# Binding the exposed strands of a Saccharibacillus DUF4253 protein

The surface covered in this work consisted of two exposed β-strands and a neighbouring patch of largely hydrophobic helix. It belongs to a DUF4253 domain-containing protein from Saccharibacillus, and the sequence used may represent only one domain of that protein.

Target sequence: MLDEQVPASASRGTETSAALPDRAWIERNEEEALLLLDLPEKQAWTAPLVVPMGGYNECPQPLDQAVMFRDWQRRFGAVPAAVTEDSWLLRVKQRPETDEEALDLAKEHFIFCQYVLESFQTIGQYAAYLKTAGTWEFWWD

Starting binder, an 84-residue miniprotein: MSIEKLLELAEKLKGANVGAQPKVLNLEKFQENVLKLIKEKIEKDGEFDIEVLKEILEAFENYKIYDFKDEEELEEFVKEKAKK

A model of the two together, with the target as the first chain:
């Protein structure tokens, strides 16, 4: 699960502006970066590479996030719209049309982020939600 | 700023805009960081999808990244940009 080279936590209160961080995240002291990324729509799936997040527990590495976003953009027009240290929000233009398609997507969501089921009793309930959802929310603790 | 507020602001703009509040970021070397990730993936898996690589390299030339001091600056920027 965890990348063995990623430290459990990075020190708050140290800002590193010039050095390339190893595989560890560098935390700003109580100040967070506030960005707007303007991307061509067909390249939106690459956003995890520009603003990497995660590095803990079951969160995919940024490259795996981007590859998954590429697949979802091609299949559902899903595009990233917001990101923080522990969350992604995507907007979705196309939704699964059948229960089978929705269940397949729900399984992909769960593999990507197991926490999607925290507000749902079953993967089937999440799948039903995906048939009408206009946004996809992923959060890792 | 909450992720929902970031989404709301990004939605006011045309195209693919991502509101981002990362804890840590080094924009000066993001391309080097991406290429390092790809190298590590190849070393681990023995391969990497060449079409994905080509698309990533193409994207390197198209990013526009705006950095803001606070929420007020971001909100004002979005307001002005949305007028177009």
């Amino acid at each position: 699960m965890l990348d063995e080279q990623v430290p459990a936590s990075a020190s708050r209160g140290t800002e590193t502006s010039a050095a390339l961080p190893d595989r560890a995240w560098i935390e700003r002291n109580e100040e967070e970066a506030l960005l707007l990324l303007d991307l061509p729509e067909k390249q939106a799936w690459t956003a995890p590479l520009v603003v990497p997040m995660g590095g803990y527990n079951e969160c995919p590495q940024p490259l795996d996030q981007a590859v998954m976003f590429r697949d979802w953009q091609r299949r559902f027009g899903a595009v990233p719209a917001a990101v923080t240290e522990d969350s992604w929000l995507l907007r979705v233009k196309q939704r699964p049309e059948t229960d089978e398609e929705a269940l397949d997507l729900a399984k992909e969501h769960f593999i990507f982020c197991q926490y999607v089921l925290e507000s749902f009793q079953t993967i089937g309930q999440y799948a039903a939600y995906l048939k009408t959802a206009g946004t996809w929310e992923f959060w890792w603790d | 700023m909450s992720i929902e507020k970031l989404l709301e602001l990004a939605e006011k703009l045309k195209g693919a805009n991502v509101g981002a509040q990362p804890k840590v970021l080094n924009l000066e070397k993001f391309q080097e960081n991406v290429l390092k990730l790809i190298k590590e993936k190849i070393e681990k898996d023995g391969e990497f999808d060449i079409e994905v690589l080509k698309e990533i390299l193409e994207a390197f030339e198209n990013y526009k990244i705006y950095d803001f001091k606070d929420e007020e600056e971001l909100e004002e920027f979005v307001k002005e940009k949305a007028k177009k």

All structures and binding effects described here were computed, and experiments would be needed to confirm them.

In the starting model, the binder's first strand ran between the target strands around L35 and V83, forming backbone hydrogen bonds with both. Its second strand paired with target L34 to D38. Its second and third helices covered target W45, L49, V50 and L63, while its first helix lay over target L89 and R91. Each candidate was compared with the parent, the best design up to that point. Edits always refer to binder positions.

## The paired strands and the first helix

The first candidate was F68W+E71R. Binder F68 had made a backbone hydrogen bond with target L34 and rested its ring against L34 and L35, while binder E71 only grazed L34. The modelled interface deteriorated sharply. W68 touched only target A33, R71 found no lasting partner, and the backbone bond from binder P22 to target A33 was also lost. The larger indole may have been hard to seat without disrupting strand pairing, though the two edits were not separated.

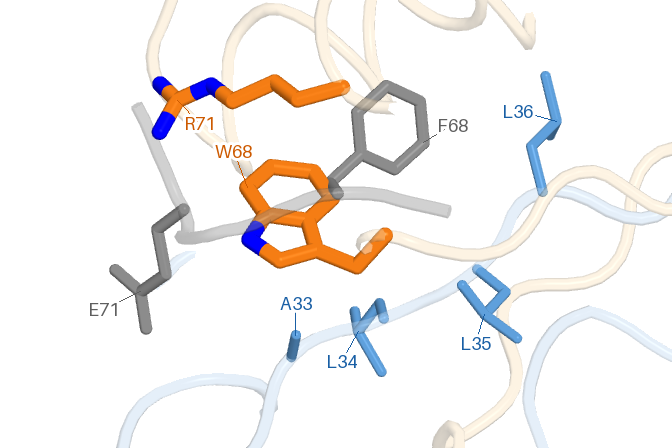
F68W+E71R beside target A33, L34, L35 and L36, with old side chains in gray, new ones in orange and target residues in blue. In every panel, a dashed line is a polar contact in that particular model; only those that persist from model to model count as bonds in the text.

A20W replaced a first-strand alanine that had bonded to the backbone of target L35 and touched target V51. This candidate ranked worse. The binder moved, bringing W20 against target W25, L34 and T84 and into a backbone bond with V83, while binder A16 and V18 lost their bonds to target L39 and L37. Tryptophan probably could not fit where the methyl group had sat, and its new contacts did not make up for the disturbance.

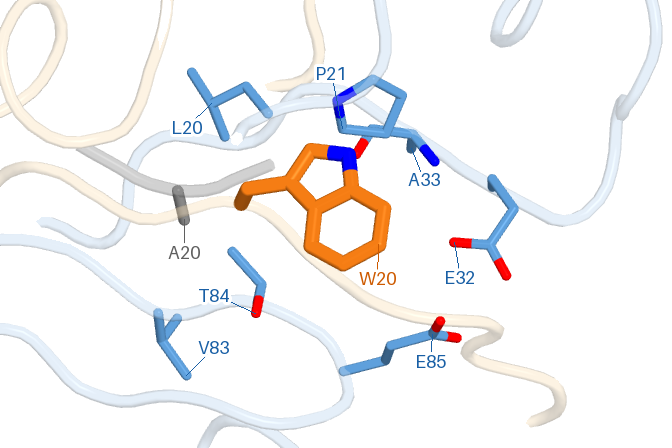
A20W with target L20, P21, E32, A33, V83, T84 and E85.

In E11D+Y66V, the first edit shortened a helix residue lying against target R91. The second replaced a tyrosine that met target L36 through both its backbone and its ring. The pair was predicted to be very harmful. D11 formed a salt bridge with target R91, and V66 kept the backbone bond but lost the side-chain contact. Valine suits a strand, but it was probably too short to cover the exposed leucine.

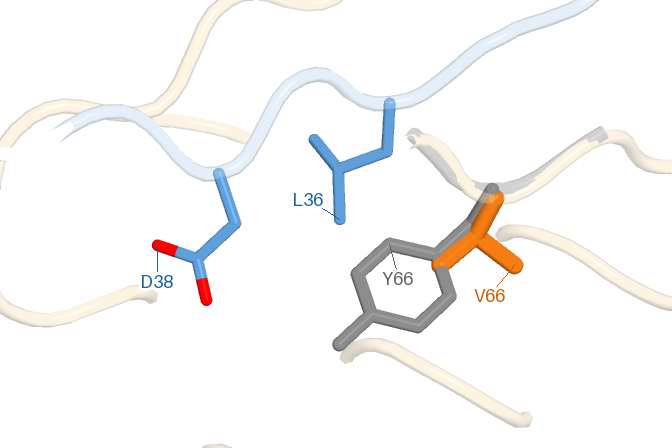
Y66V with target L36 and D38.

F68L exchanged the ring lying on target L34 and L35 for a branched aliphatic group. The result was expected to be a weaker binder. L68 retained the backbone bond to target L34, but its side chain met L36 instead, and the binder shifted and lost the bond between its P22 and target A33. Hydrophobicity alone was apparently insufficient here, and the flat shape of phenylalanine may have mattered.

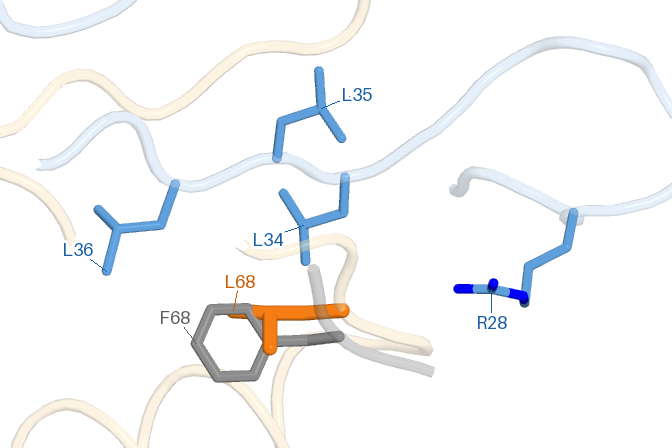
F68L with target R28, L34, L35 and L36.

E11D was then made alone, at the glutamate that leaned on target R91. It was predicted to be harmless, ranking about level with the parent, and was not carried forward. The salt bridge to R91 appeared again without any clear benefit, as often happens when charges pair in an exposed location. This pointed to Y66V as the likely source of the damage in the earlier pair.

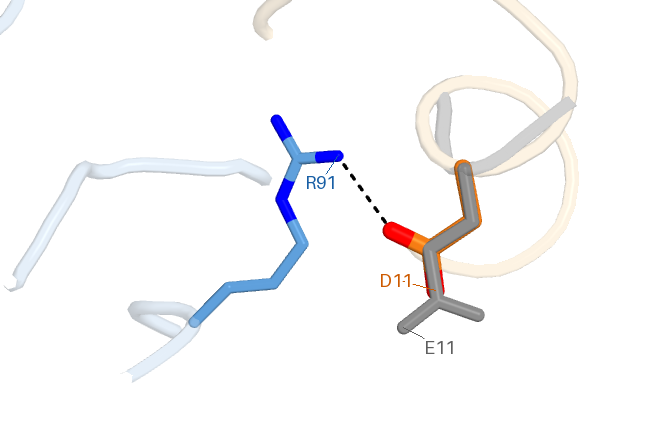
E11D with target R91.

## Around the target's leucines and V50

V24D+Y63G altered two binder loops. V24 had no regular contact with the target, whereas Y63 lay against target L39 and V50 and hydrogen-bonded to T46. The candidate ranked far worse, and it could not be placed reliably on the target. Glycine removed the entire tyrosine side chain and would have loosened the loop, which offers a plausible cause, but the added charge at position 24 could also have contributed.

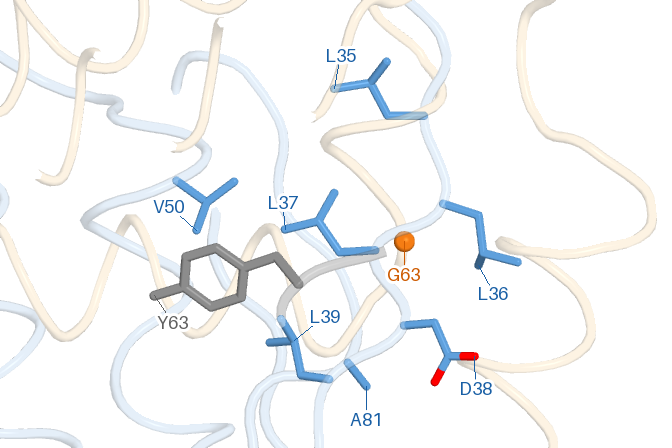
Y63G, with the variant overlaid on the parent's pose, near target L35, L36, L37, D38, L39, V50 and A81.

A20Q+Y66K edited both binder strands, at the alanine touching target L35 and V51 and the tyrosine covering target L36. It was expected to be a much weaker binder. No dependable arrangement of the complex emerged, so there were no new contacts to interpret. Lysine would be a poor substitute for a ring over a leucine, in keeping with the Y66V result, but the glutamine's share was unknown.

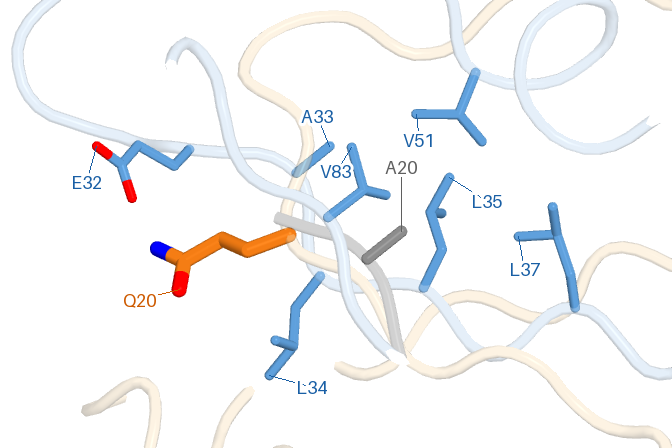
A20Q, with the variant superimposed on the parent's pose, among target E32, A33, L34, L35, L37, V51 and V83.

F30L changed a second-helix phenylalanine that had rested on target V50. This edit was expected to hurt. L30 only brushed target L49, and contacts between binder I3 and target A82 and between binder P22 and target A33 disappeared. The smaller side chain seemed to lack the reach needed to hold this helix against the hydrophobic patch.

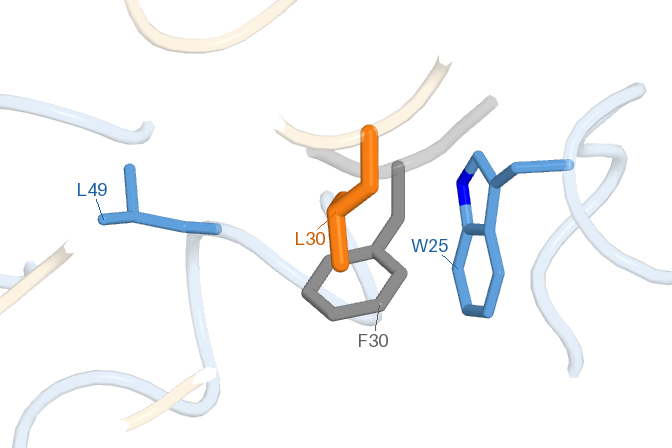
F30L with target W25 and L49, the old binder overlaid on the new pose.

F68H put an imidazole in place of the phenyl ring on target L34 and L35. It was predicted to be severely harmful, leaving the binder's position on the target uncertain. Histidine is flat but smaller and more polar, and its nitrogens would find few partners among leucines. Together with the tryptophan and leucine candidates, this suggested that the site favored both the size and the nonpolar face of phenylalanine.

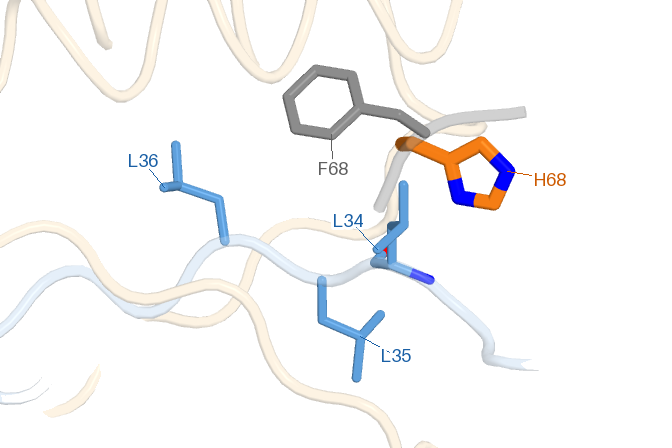
F68H with target L34, L35 and L36.

## The ends of the first strand

N17M+I56W combined a strand edit with one in the third helix. Binder N17 had only fleeting contacts with target L36 to D38, P80 and A81, while binder I56 sat against target W45 and L49. The modelled interface became far poorer. M17 bonded to the backbone of target L37 and reached in among A47, V51, V83 and W88, and the strand changed register, meaning that its residues took new backbone partners. W56 contacted target L49 and bonded to its backbone, but lost W45. Either larger side chain could have strained the fit, and the abundant new contacts did not explain the decline.

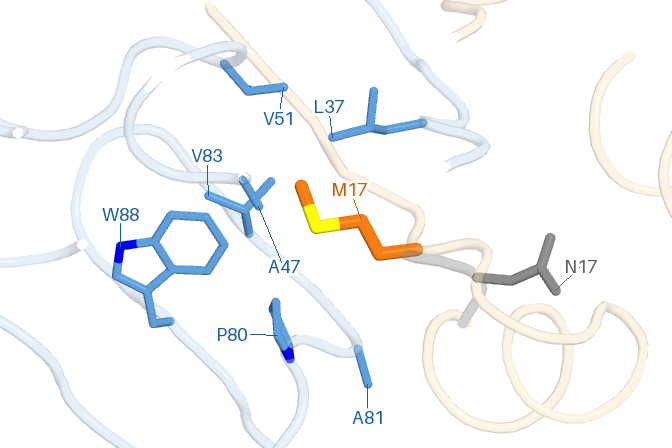
N17M with target L37, A47, V51, P80, A81, V83 and W88.

K23Q removed the charge from a lysine just beyond the first strand, where it had formed a salt bridge with target E85. The candidate ranked worse. In the shifted complex, Q23 made only passing contact with target V50 and P52, and binder P22 and L25 lost their hold on target A33 and L35. The charge pair may have helped to pin this end of the strand.

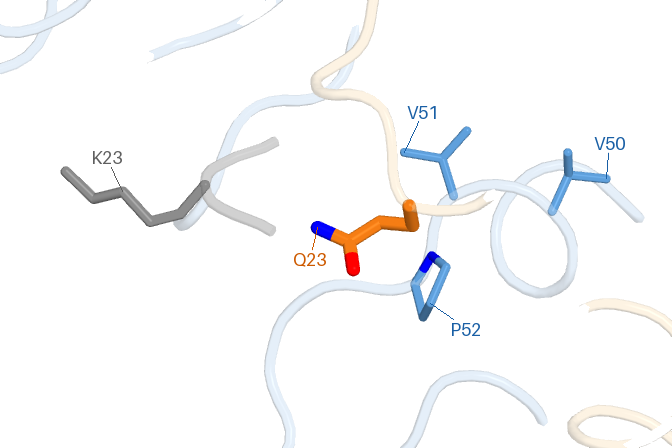
K23Q with target V50, V51 and P52, the old binder superimposed on the new pose.

L13F+K23Y placed aromatic residues on either side of the strand, replacing the leucine on target L36 and the lysine paired with target E85. The combination was predicted to be harmful. F13 touched target L36 and D38, Y23 lay on target P52 and bonded to its backbone, and the strand again changed partners. Loss of the salt bridge was shared with K23Q and may have been the cost, although L13F was not tested separately.

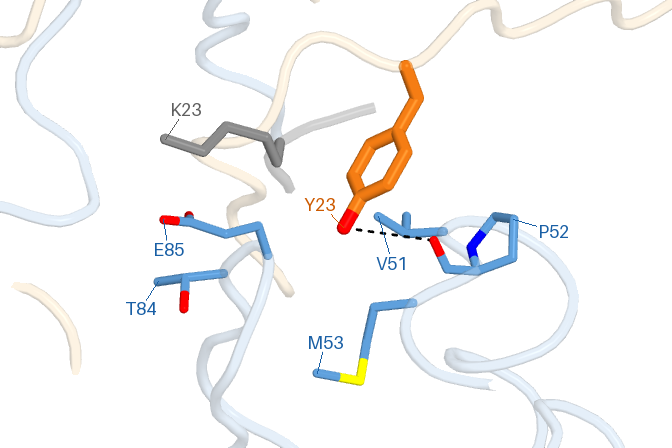
K23Y with target V51, P52, M53, T84 and E85, the old binder overlaid on the new pose.

N17A trimmed the asparagine that had hovered near target L37, P80 and A81. The modelled interface improved, and this candidate became the parent. A17 took over the backbone bond to target L37 from binder V18 and settled against target P80 and A81. The strand slid by about one residue, so that binder V18 bonded to target A81 and V83, G19 to target L35, A20 to target V83 and Q21 to target A33.

A methyl group probably fitted this hydrophobic spot without the cost of burying an amide. Similar slides had occurred in poorer candidates, so the new register alone was unlikely to account for the gain.

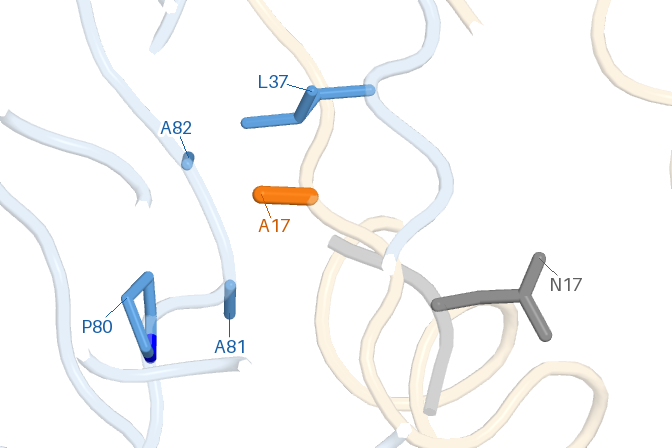
N17A with target L37, P80, A81 and A82, the old binder superimposed on the new pose.

## The middle of the first strand and the loop beyond it

G19A+A20Q enlarged two neighbours that, in the new parent, made only backbone bonds, to target L35 and V83 respectively. It was expected to hurt considerably. Both bonds survived, A19 pressed against target L35 and V51, and Q20 hydrogen-bonded to target E32. However, the binder moved, and its K23, L27 and F30 lost contacts with target E31, P52 and P62. Even a methyl group may have crowded position 19, though this pair could not establish which edit was responsible.

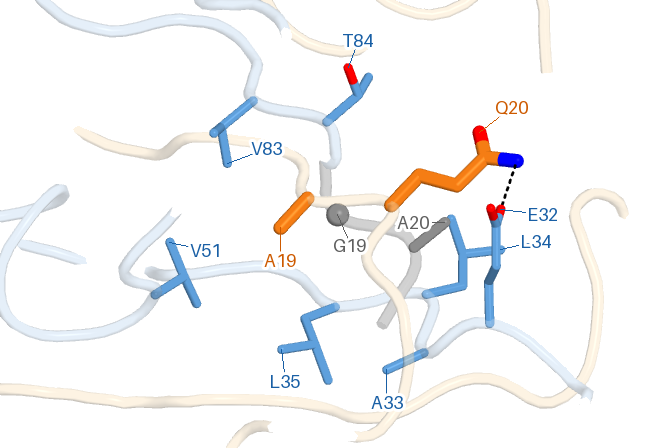
G19A+A20Q with target E32, A33, L34, L35, V51, V83 and T84, the old binder overlaid on the new pose.

L25I changed only the branching of a loop leucine that lay on target P52. The candidate ranked far worse. I25 scarcely reached target V50 and P52, and as the binder shifted, its L27 and F30 also left P52 and its K23 lost a backbone bond to target E31. Branching next to the backbone restricts the shapes a loop can take, which may explain why so small an edit displaced several neighbours.

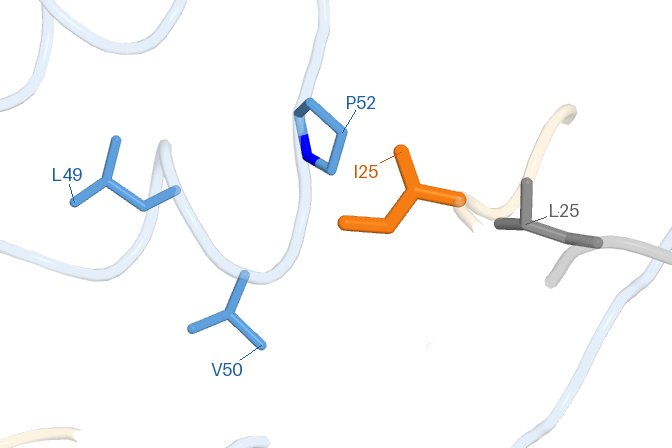
L25I with target L49, V50 and P52, the old binder superimposed on the new pose.

A20Q+A59G edited the alanine bonded to the backbone of target V83 and a third-helix alanine nestled against target Q43 and T46. The pair was expected to bind much more weakly. Q20 kept its backbone bond, touched target I26, E32 and L34, and hydrogen-bonded to E32 and the I26 backbone. G59 only skimmed target P40 and Q43, and binder F30 lost target L49. Glycine removes packing and tends to destabilize helices, making it the more plausible cause, although it was never tried alone.

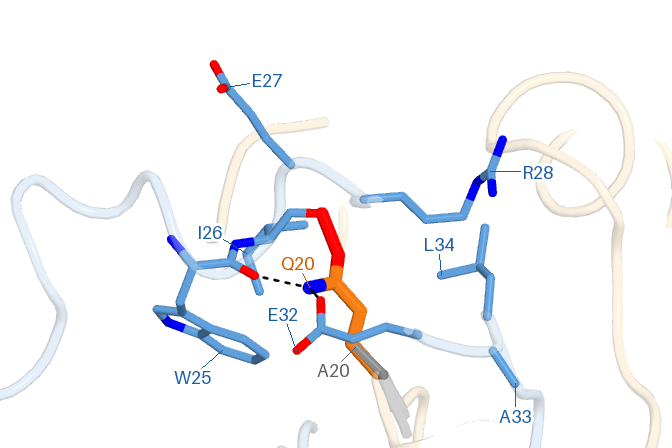
A20Q with target W25, I26, E27, R28, E32, A33 and L34.

A20Q+Q21V joined the same edit at position 20 with one next door. Binder Q21 had bonded to the backbone of target A33 and laid its side chain along L35 and V51, with a hydrogen bond to the P52 backbone. This combination was predicted to be helpful and became the parent. Q20 retained the bond to target V83, touched L34 and hydrogen-bonded to E32. V21 kept the bond to target A33 and fitted against V51, V83 and T84, while binder K23 gained a salt bridge with target E31.

Neighbouring side chains on a strand point in opposite directions, so the pair plausibly put a polar group toward the glutamate and a strand-favoring hydrophobic group toward the valines. Neither edit could be credited alone. The result did show that Q20 could be accommodated, which strengthened the suspicion of G19A and A59G.

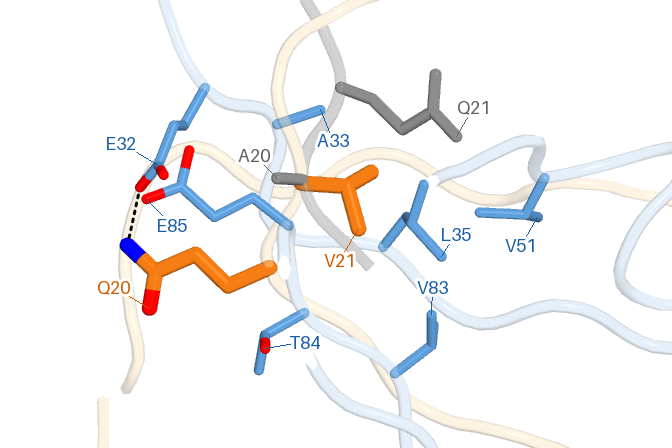
A20Q+Q21V with target E32, A33, L35, V51, V83, T84 and E85.

## The third helix and its adjoining loop

E58S shortened a helix glutamate that had only marginal contact with target Q43. The modelled interface deteriorated. S58 gained a hydrogen bond to Q43, but farther away binder K23, L27 and Q31 lost contacts with target E32, V50 and L49. The local contacts did not explain the outcome, though serine's weaker preference for helices may have played a part.

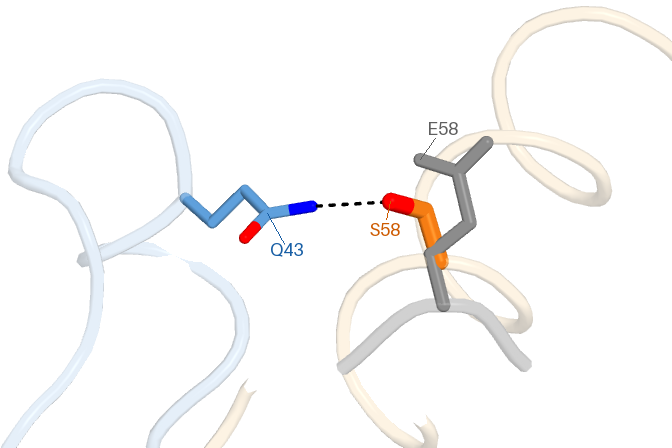
E58S with target Q43.

Y63G, made alone, removed a ring that in this parent covered target L37, L39 and V50. It was predicted to be highly harmful. G63 was left with faint contacts to target D38, L39 and P40, and binder L27 and Q31 lost their interactions with target V50 and L49. The tyrosine probably filled the space between the target's strand and helix, and its removal could also account for much of the earlier V24D+Y63G result.

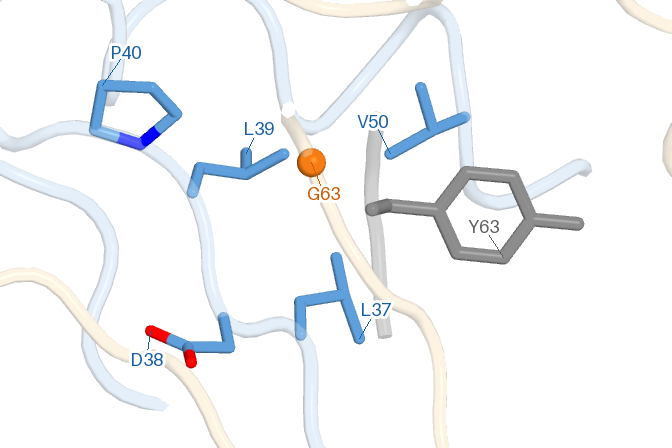
Y63G with target L37, D38, L39, P40 and V50.

## What the target favored

The best design carried N17A+A20Q+Q21V. It ranked far better than the starting binder, and its interface was predicted with confidence.

Final binder: MSIEKLLELAEKLKGAAVGQVPKVLNLEKFQENVLKLIKEKIEKDGEFDIEVLKEILEAFENYKIYDFKDEEELEEFVKEKAKK

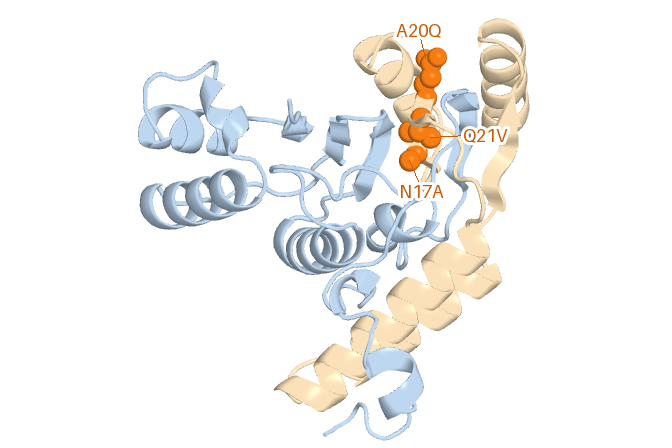
The final complex, with the target in pale blue, the binder in pale orange and side chains that differ from the start as orange spheres.

The predictions favored a binder built around backbone pairing, with residues 17 to 21 bonded to target A33, L35 and L37 on one side and A81 and V83 on the other. Along that strand they favored a small nonpolar residue at 17, glycine at 19, and a polar side chain at 20 facing target E32 together with valine at 21 facing target V51 and V83. Beyond it, lysine at 23 found an acidic partner in both the starting and final models, and leucine was preferred to isoleucine at 25.

Aromatic side chains appeared to carry much of the remaining interface: binder F30 on the patch around target L49, Y63 over target L37, L39 and V50, Y66 on target L36, and F68 over target L34 to L36. The predictions argued against shrinking these rings or replacing them with more polar groups. Candidates with tryptophan at 20, 56 or 68, or glycine at 59, also fared poorly, although most of those edits came in pairs. An added salt bridge at 11 or hydrogen bond at 58 brought no predicted gain, so the models favored preserving strand pairing and close hydrophobic fit over adding polar contacts at the rim.